Researcher: This site on the DUF3052 domain-containing protein mixes small nonpolar side chains with charged and polar groups, spread over a helix, strands and loops. How can a minibinder cover the greasy parts without stranding polar groups away from water?

The target sequence is: MGLEAGQVVQELGWDDDVDESLREGIMDAIDADLVEDPVEAVDAVVLWWRDEDGDVADGLVDALRDLSRSGHIWLLTPKVGRDGHVGPTDIAEGAVTAGLTLANVANVSSHWQAQKVVRPKAGRR

The starting binder, 94 residues long, is: SYEADVEFMIAELRAKVREAEDGDEIQQVAMLLLVAVLQLKRNGALNDEIKENLRRIIERLLEKIERAEDDGDGDEEEIEELIEILYYIEELIQ

Modelled complex:
């Protein structure tokens, strides 16, 4: 996932179904707790999202609220075959609807898919 | 220009398809392709030349998925999901 010490990472969509081992690994990597209600822009957002949580686009728009201009989102969705699975077409359409694009996937959980979501490059700057 | 950006994107997608070997890499490229097609469709940029380039990319990805499936590699549910992505993309570019 590429998260490092000194980064501020927001967590959204936490519930008792999250991968606690992954959460702990993220906090260890950044040497800090995850932040729910940041007072400053964050470097990344970890967004836990299930099909029953609604449109992926709405979750991504919420994740953008406090995200720095160079920051990114890790969208975490239950894998195929798991309760609350979010289909890949919904993920892609949600990202495009939110004005975002997709980057790499990370294989860091047996239950959750980790999809990096980023702002597209602004024009050809 | 927008046209140059589209040509670059298609060239990058072709390179990524060529380089993708395992199921995770194939999935990443399929997702990137889907996003690209959705953006092109929203911008009204799907001309016949671009559609043909996209169909060739889809065809190549399907070949890689079938090779992995024939070798007994990968999870059946994940493979089925990849195939569904590609058929959805084909519908978008009809």
């Amino acid at each position: 996932m590429g998260l490092e010490a000194g980064q501020v990472v927001q967590e959204l969509g936490w519930d008792d179904d999250v991968d606690e081992s992954l959460r702990e690994g993220i906090m260890d990597a950044i040497d800090a707790d995850l932040v729910e209600d940041p007072v400053e822009a964050v470097d990344a957002v970890v967004l836990w999202w299930r099909d029953e949580d609604g449109d992926v686009a709405d979750g991504l728009v919420d994740a953008l609220r406090d995200l720095s201009r160079s920051g990114h989102i890790w969208l975490l969705t239950p894998k195929v075959g798991r309760d609350g699975h979010v289909g890949p077409t919904d993920i892609a359409e949600g990202a495009v609807t939110a004005g975002l694009t997709l980057a790499n996937v990370a294989n860091v959980s047996s239950h959750w898919q980790a999809q990096k979501v980023v702002r597209p490059k602004a024009g050809r700057r | 220009s927008y046209e140059a950006d589209v040509e670059f994107m298609i060239a990058e997608l072709r390179a990524k398809v060529r380089e993708a070997e395992d199921g995770d890499e194939i999935q990443q490229v399929a997702m990137l392709l889907l996003v690209a097609v959705l953006q092109l469709k929203r911008n009204g940029a799907l001309n016949d030349e671009i559609k043909e380039n996209l169909r060739r990319i889809i065809e190549r990805l399907l070949e890689k998925i079938e090779r992995a499936e024939d070798d007994g590699d990968g999870d059946e549910e994940e493979i089925e999901e990849l195939i569904e992505i590609l058929y959805y993309i084909e519908e978008l570019i009809q």

Modeller: The binder's second helix lies against the target's helix and strands, while its fourth meets the start of that helix and nearby loops. All the structures and binding effects here are computed estimates, which only experiments could confirm.

Researcher: Take each binder replacement against the running best. What does Leu32Gly do in the second helix?

Modeller: Predicted affinity is essentially unchanged, so the starting design stays. Leu32 only grazes the target's Leu102, and glycine makes no lasting contact, so there seems little to lose.

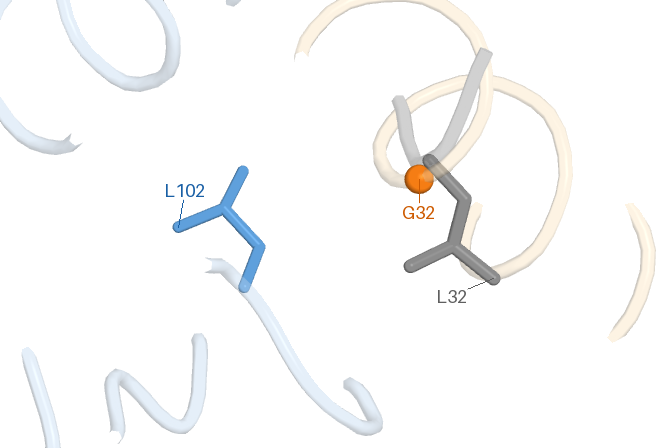
Leu32Gly beside target Leu102, with the old side chain gray, the new one orange and target residues blue. Each close-up shows one of several predicted models, with close polar atoms joined by dashes; a bond that most other predictions lack is treated as absent in the text.

Researcher: And Asp5Glu, in the first helix?

Modeller: It comes out level in the prediction and is not kept. Glutamate preserves the charge but loses the salt bridge to target Arg124, suggesting that this pairing contributes little.

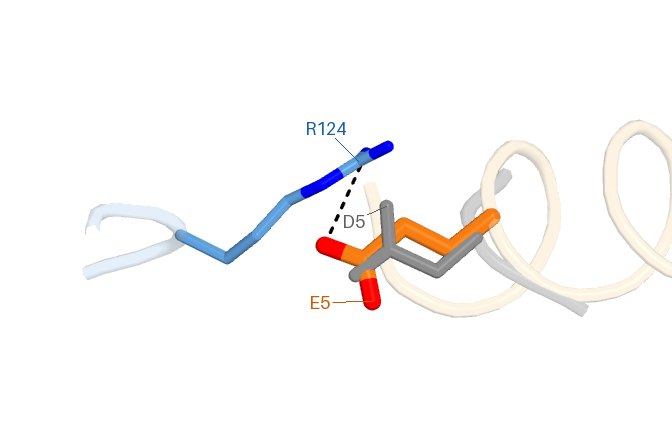
Asp5Glu beside target Arg124.

Researcher: What about Glu77Leu, in the fourth helix?

Modeller: It is predicted to stabilize the complex and becomes the running best. Both side chains rest against Val80 in a target loop. Leucine probably suits that valine better because it offers a hydrocarbon surface with no charge to pull out of water.

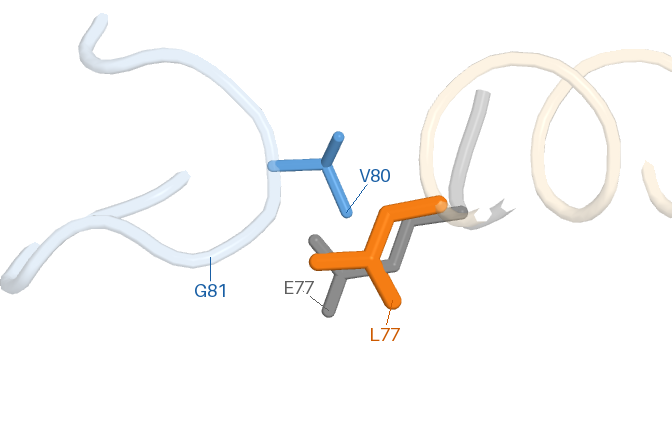
Glu77Leu with target Val80 and Gly81.

Researcher: How does Gln28Lys/Glu78Asp/Glu81Gln fare, across the second and fourth helices?

Modeller: It is computed to be unfavorable and is dropped. Lys28 leaves target Asn104, and Asp78 loses a faint touch on Lys79 and Val80. Gln81 keeps target Pro88 but gives up Val80 and the hydrogen bond to His85. The binder's Gln27 and Met31 lose contacts too, and no single replacement can be blamed.

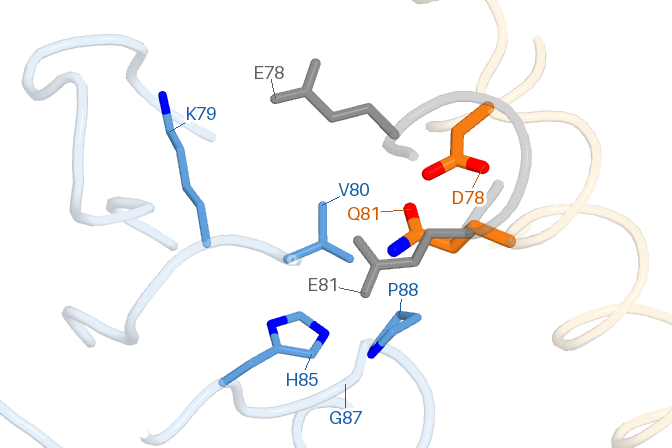
Glu78Asp/Glu81Gln with target Lys79, Val80, His85 and Pro88.

Researcher: What happens with Leu38Gly, in the second helix?

Modeller: Predicted affinity decreases sharply, so glycine is rejected. Leucine covers Ala92, Glu93 and Val96 on the target helix, whereas glycine scarcely reaches Val96. New contacts with target Ala103 and Leu102 elsewhere do not compensate. Glycine probably leaves a gap and may also loosen the binder's helix.

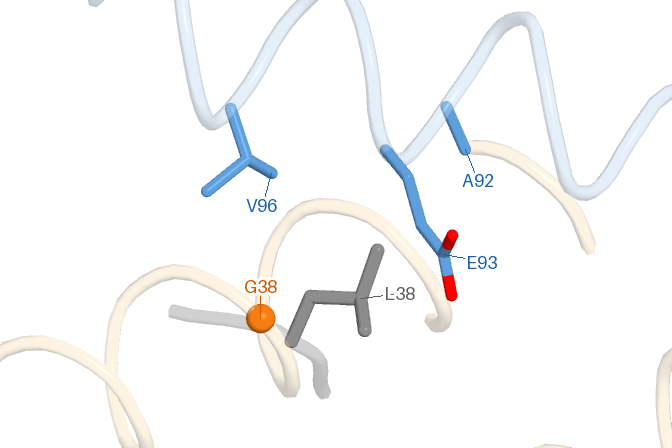
Leu38Gly facing target Ala92, Glu93 and Val96.

Researcher: And Leu34Asn, one turn earlier?

Modeller: That variant comes out behind in the prediction, and leucine stays. Leu34 lies against target Thr89 and Ala92, but asparagine holds only Ala92. A polar amide seems a poor substitute beside these methyl groups.

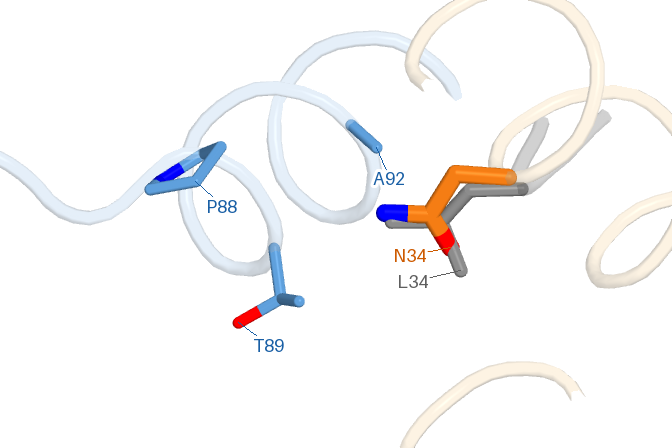
Leu34Asn with target Pro88, Thr89 and Ala92.

Researcher: What does Leu38Ile do?

Modeller: Predicted affinity increases, and it joins Leu77 in the running best. Isoleucine covers the same target residues, Ala92, Glu93 and Val96, while binder Arg42 gains a salt bridge to Glu93. Moving the branch point may preserve the nonpolar cover while letting the neighboring charges meet.

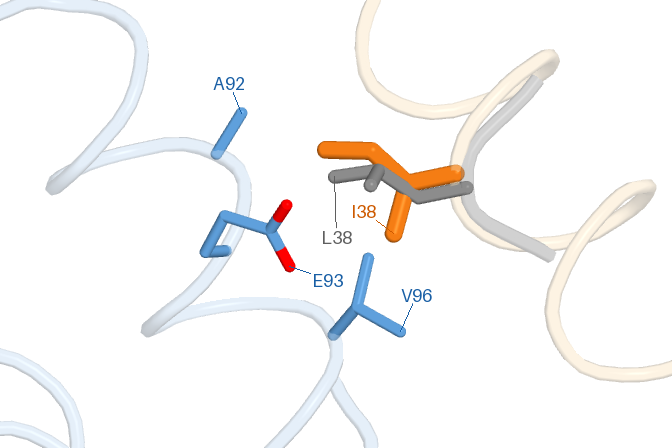
Leu38Ile facing target Ala92, Glu93 and Val96.

Researcher: How about Leu34Phe/Gln39Val/Tyr88His, in the second and fourth helices?

Modeller: It is predicted to destabilize the complex strongly and is discarded. Phe34 adds contact with target Glu93, but Val39 loses Val96, and His88 loses both Thr89 and tyrosine's hydrogen bond to Glu93. Binder Ile38 slips off Ala92, and the Arg42 salt bridge breaks. The damage is spread along the target helix, with no one cause isolated.

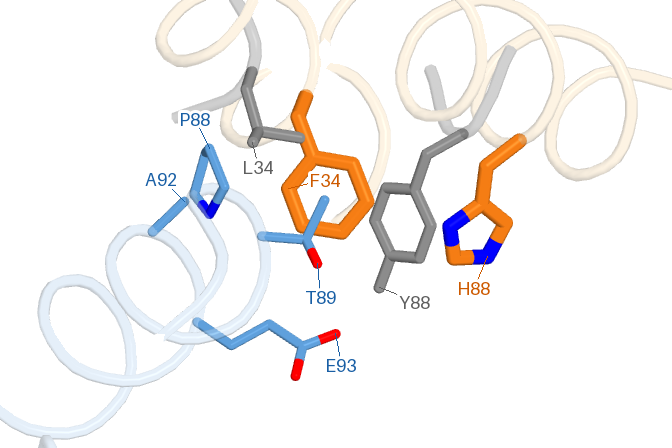
Leu34Phe/Tyr88His with target Pro88, Thr89, Ala92 and Glu93.

Researcher: And Asp5Glu/Gln27Glu/Arg42Gln, in the first two helices?

Modeller: The prediction puts it behind, so the running best stands. Glu5 loses a marginal contact, and Glu27 retains the hydrogen bond to target Gln113. The likeliest cost is at position 42: arginine pairs with target Glu93, leans on Val96 and hydrogen-bonds to Thr97, while the shorter, neutral glutamine merely brushes Val96.

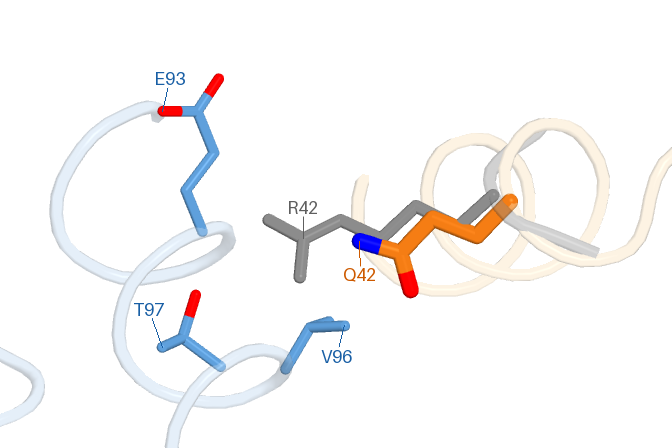
Arg42Gln with target Glu93, Val96 and Thr97.

Researcher: What about Leu62Phe, in the third helix?

Modeller: It is computed to be neutral and is not carried forward. Neither side chain makes steady contact with the target, so the added ring has no evident partner there.

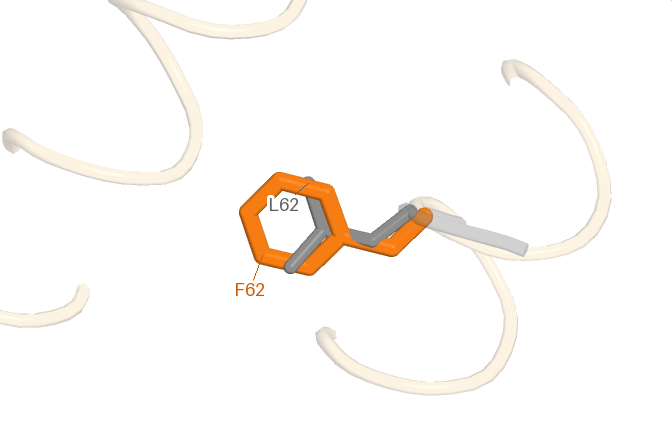
Leu62Phe, with no target residue near enough to draw.

Researcher: How does Leu34Phe/Arg42Ala/Leu77Tyr fare?

Modeller: It comes out far behind in the prediction and is dropped. No reliable binding arrangement emerges, so new contacts cannot explain the result. The replaced residues had engaged both the target helix and Val80, and alanine cannot supply arginine's salt bridge.

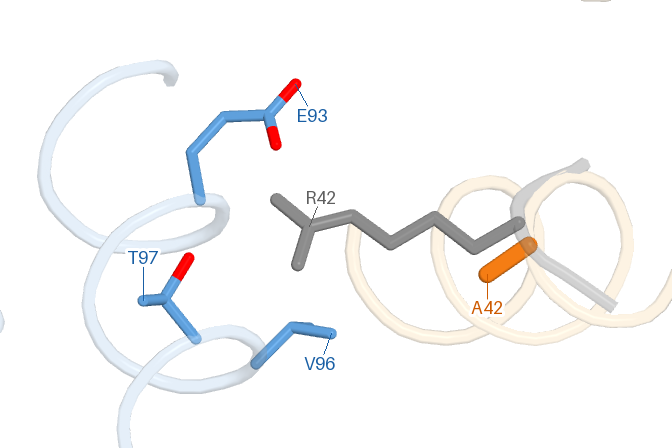
Arg42Ala, laid onto the earlier design's pose, with target Glu93, Val96 and Thr97.

Researcher: And Gln28Asn/Ala36Thr/Ile83Phe, in the second and fourth helices?

Modeller: The combination is computed to be favorable, and all three enter the running best. Asn28 keeps target Asn104 and adds both packing and a backbone hydrogen bond with Val105. Binder Gln39 gains a hydrogen bond to target Thr101, while Val35 loses Ala92. The shorter amide may fit the strand better. Positions 36 and 83 make no steady target contact before or after, but could act indirectly, so the credit belongs to the set.

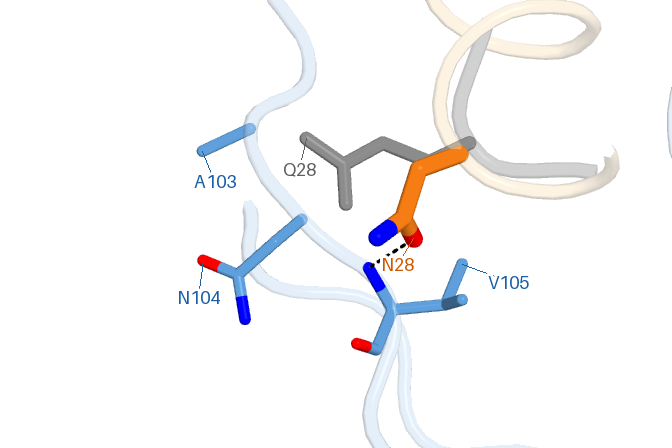
Gln28Asn beside target Ala103, Asn104 and Val105.

Researcher: What does Ala4Trp/Gln27Asn/Ile85Glu do, across the first, second and fourth helices?

Modeller: Predicted affinity decreases, and none is kept. Trp4 gains contact with target Arg124, but Asn27 loses the hydrogen bond to Gln113, perhaps for lack of reach. Glu85 still meets target Pro88, now placing a charge beside its nonpolar ring. Either of those two changes could contribute.

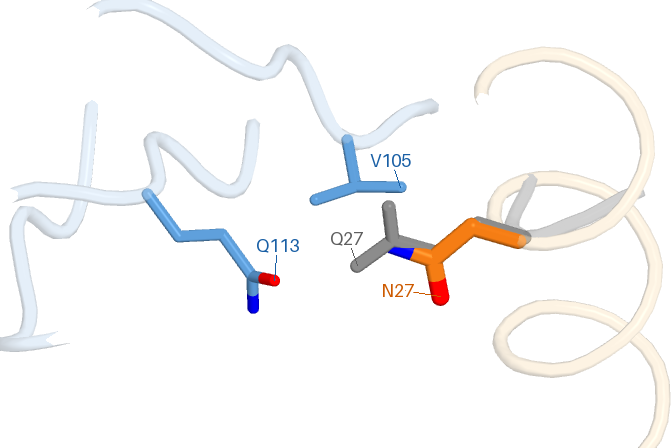
Gln27Asn with target Val105 and Gln113.

Researcher: What about Leu34Val?

Modeller: It is predicted to destabilize the complex, so Leu34 remains. Valine keeps target Ala92 but loses Thr89, as asparagine does, and binder Gln39 loses its bond to Thr101. Being nonpolar is apparently insufficient here without leucine's reach and shape.

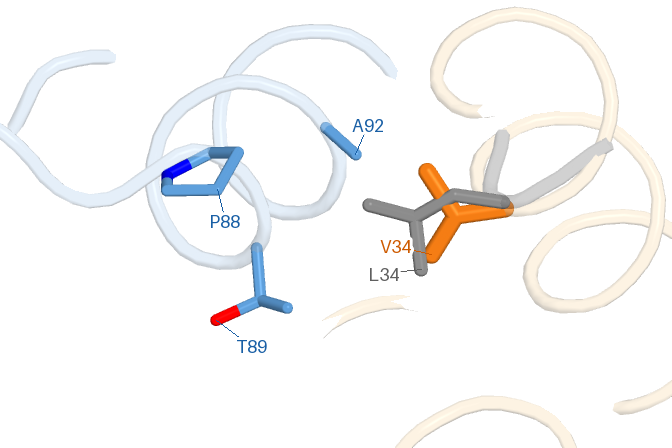
Leu34Val with target Pro88, Thr89 and Ala92.

Researcher: And Leu34Gln/Val35Trp/Tyr88His?

Modeller: This variant is computed to be strongly unfavorable and is set aside. Gln34 hydrogen-bonds to target Thr89, and Trp35 extends beyond Leu102 to Val96, Thr101 and the Leu100 backbone. However, the binder shifts: its Asn28 loses packing against the strand, Gln39 leaves Val96, and His88 lacks the bond to Glu93. The bulky tryptophan may gain local contacts by displacing the rest, though its effect is not isolated.

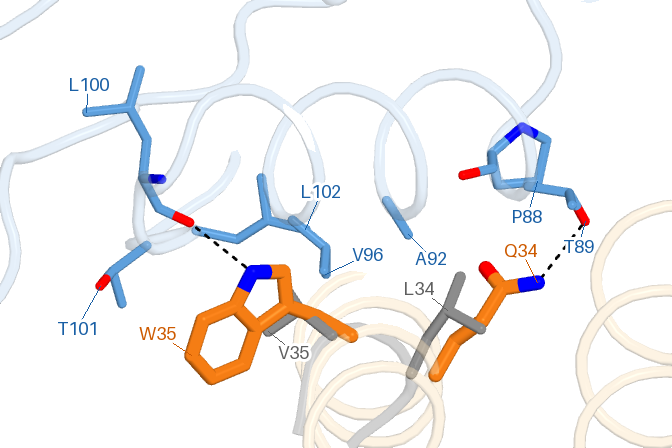
Leu34Gln/Val35Trp with target Thr89, Ala92, Val96, Leu100, Thr101 and Leu102.

Researcher: How does Ala4Thr/Leu77Tyr/Tyr88Phe compare?

Modeller: It comes out behind in the prediction and is not adopted. Thr4 stays clear of the target, and Tyr77 still meets Val80. Phe88 keeps target Thr89 but has no hydroxyl for Glu93. The binder's Arg42 salt bridge and Gln39 hydrogen bond also disappear, and these polar losses plausibly outweigh extra packing by its Val35.

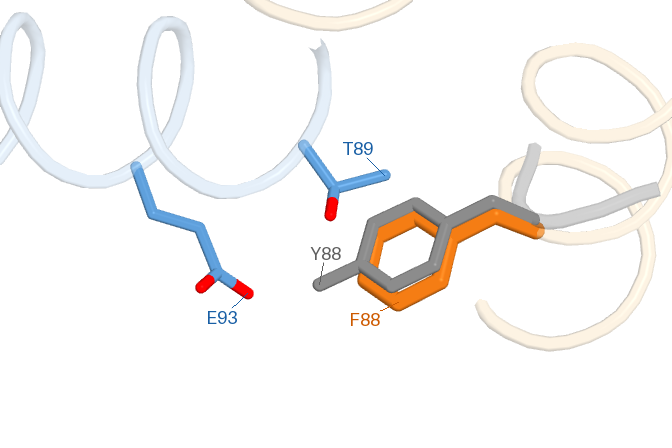
Tyr88Phe with target Thr89 and Glu93.

Researcher: What does Asp5Glu do on the present running best?

Modeller: Predicted affinity again holds about steady, and aspartate stays. Here Asp5 rests on target Arg124 and hydrogen-bonds to its backbone, while glutamate only skims Gly123, Arg124 and Arg125. This end of the target seems to offer little grip.

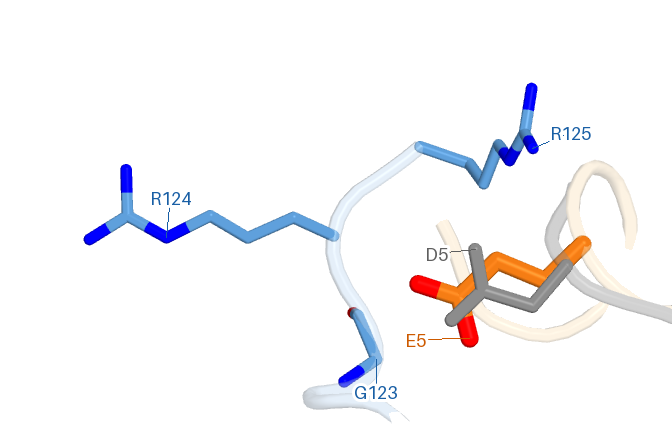
Asp5Glu near target Gly123, Arg124 and Arg125.

Researcher: And Ala4Ser/Arg42Gln/Leu77Ala?

Modeller: Predicted affinity decreases greatly, leaving the running best unchanged. Ser4 has no steady target partner. Gln42 again forfeits the links to target Glu93 and Thr97, while Ala77 still touches Val80 but offers less nonpolar surface. Weakening two separate anchors may explain the size of the drop.

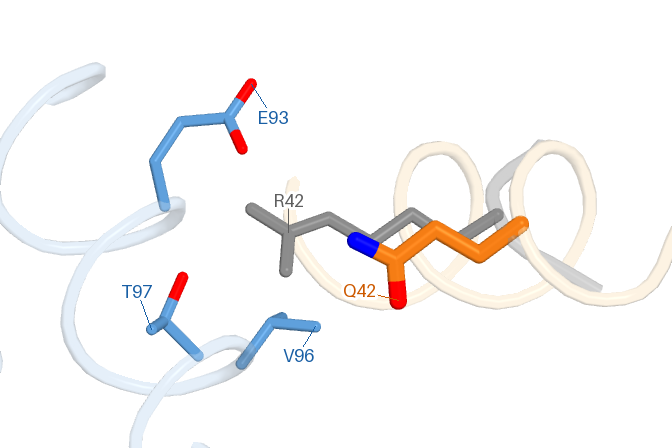
Arg42Gln facing target Glu93, Val96 and Thr97.

Researcher: What about Ile85Glu alone?

Modeller: It is computed to be unfavorable, so isoleucine is retained. Contact with target Pro88 persists, and binder Leu34 now touches it too, but Gln39 loses its bond to Thr101. Proline's ring probably cannot repay the cost of drawing a carboxylate out of water.

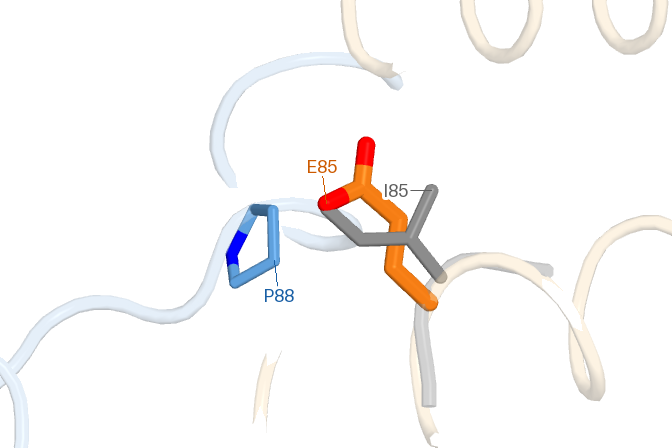
Ile85Glu against target Pro88.

Researcher: Which design is best overall?

Modeller: The one carrying Gln28Asn/Ala36Thr/Leu38Ile/Glu77Leu/Ile83Phe comes out far ahead of the start in the prediction, with a confidently modelled interface.

Its sequence is: SYEADVEFMIAELRAKVREAEDGDEIQNVAMLLLVTVIQLKRNGALNDEIKENLRRIIERLLEKIERAEDDGDGDELEIEELFEILYYIEELIQ

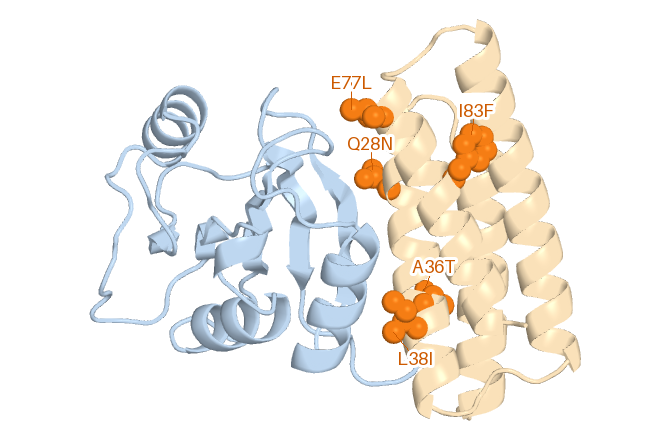
The final complex, with the target pale blue, the binder pale orange and side chains that differ from the start as orange spheres.

Researcher: So what does this target want from a binder?

Modeller: The predictions favor well-fitted aliphatic side chains on its nonpolar patches: binder Leu34 against target Thr89 and Ala92, Ile38 across Ala92, Glu93 and Val96, Leu77 on Val80, and Ile85 on Pro88. The binder's Met31 and Val35 extend that cover to target Leu102.

Around this core, they favor polar groups that reach specific partners, although that evidence comes mostly from combined replacements. Binder Arg42 and Tyr88 both engage target Glu93, Glu81 bonds to His85, and the amides of Gln27, Asn28 and Gln39 meet the target's strands. The replacements at binder positions 5, 32 and 62 matter little on their own.

The predictions argue against glycine at 38, shorter side chains at 34 and glutamate at 77 or 85. More tentatively, they discourage giving up Arg42 or the Tyr88 hydroxyl, and adding aromatic bulk at 34 or 35, even where it makes new contacts.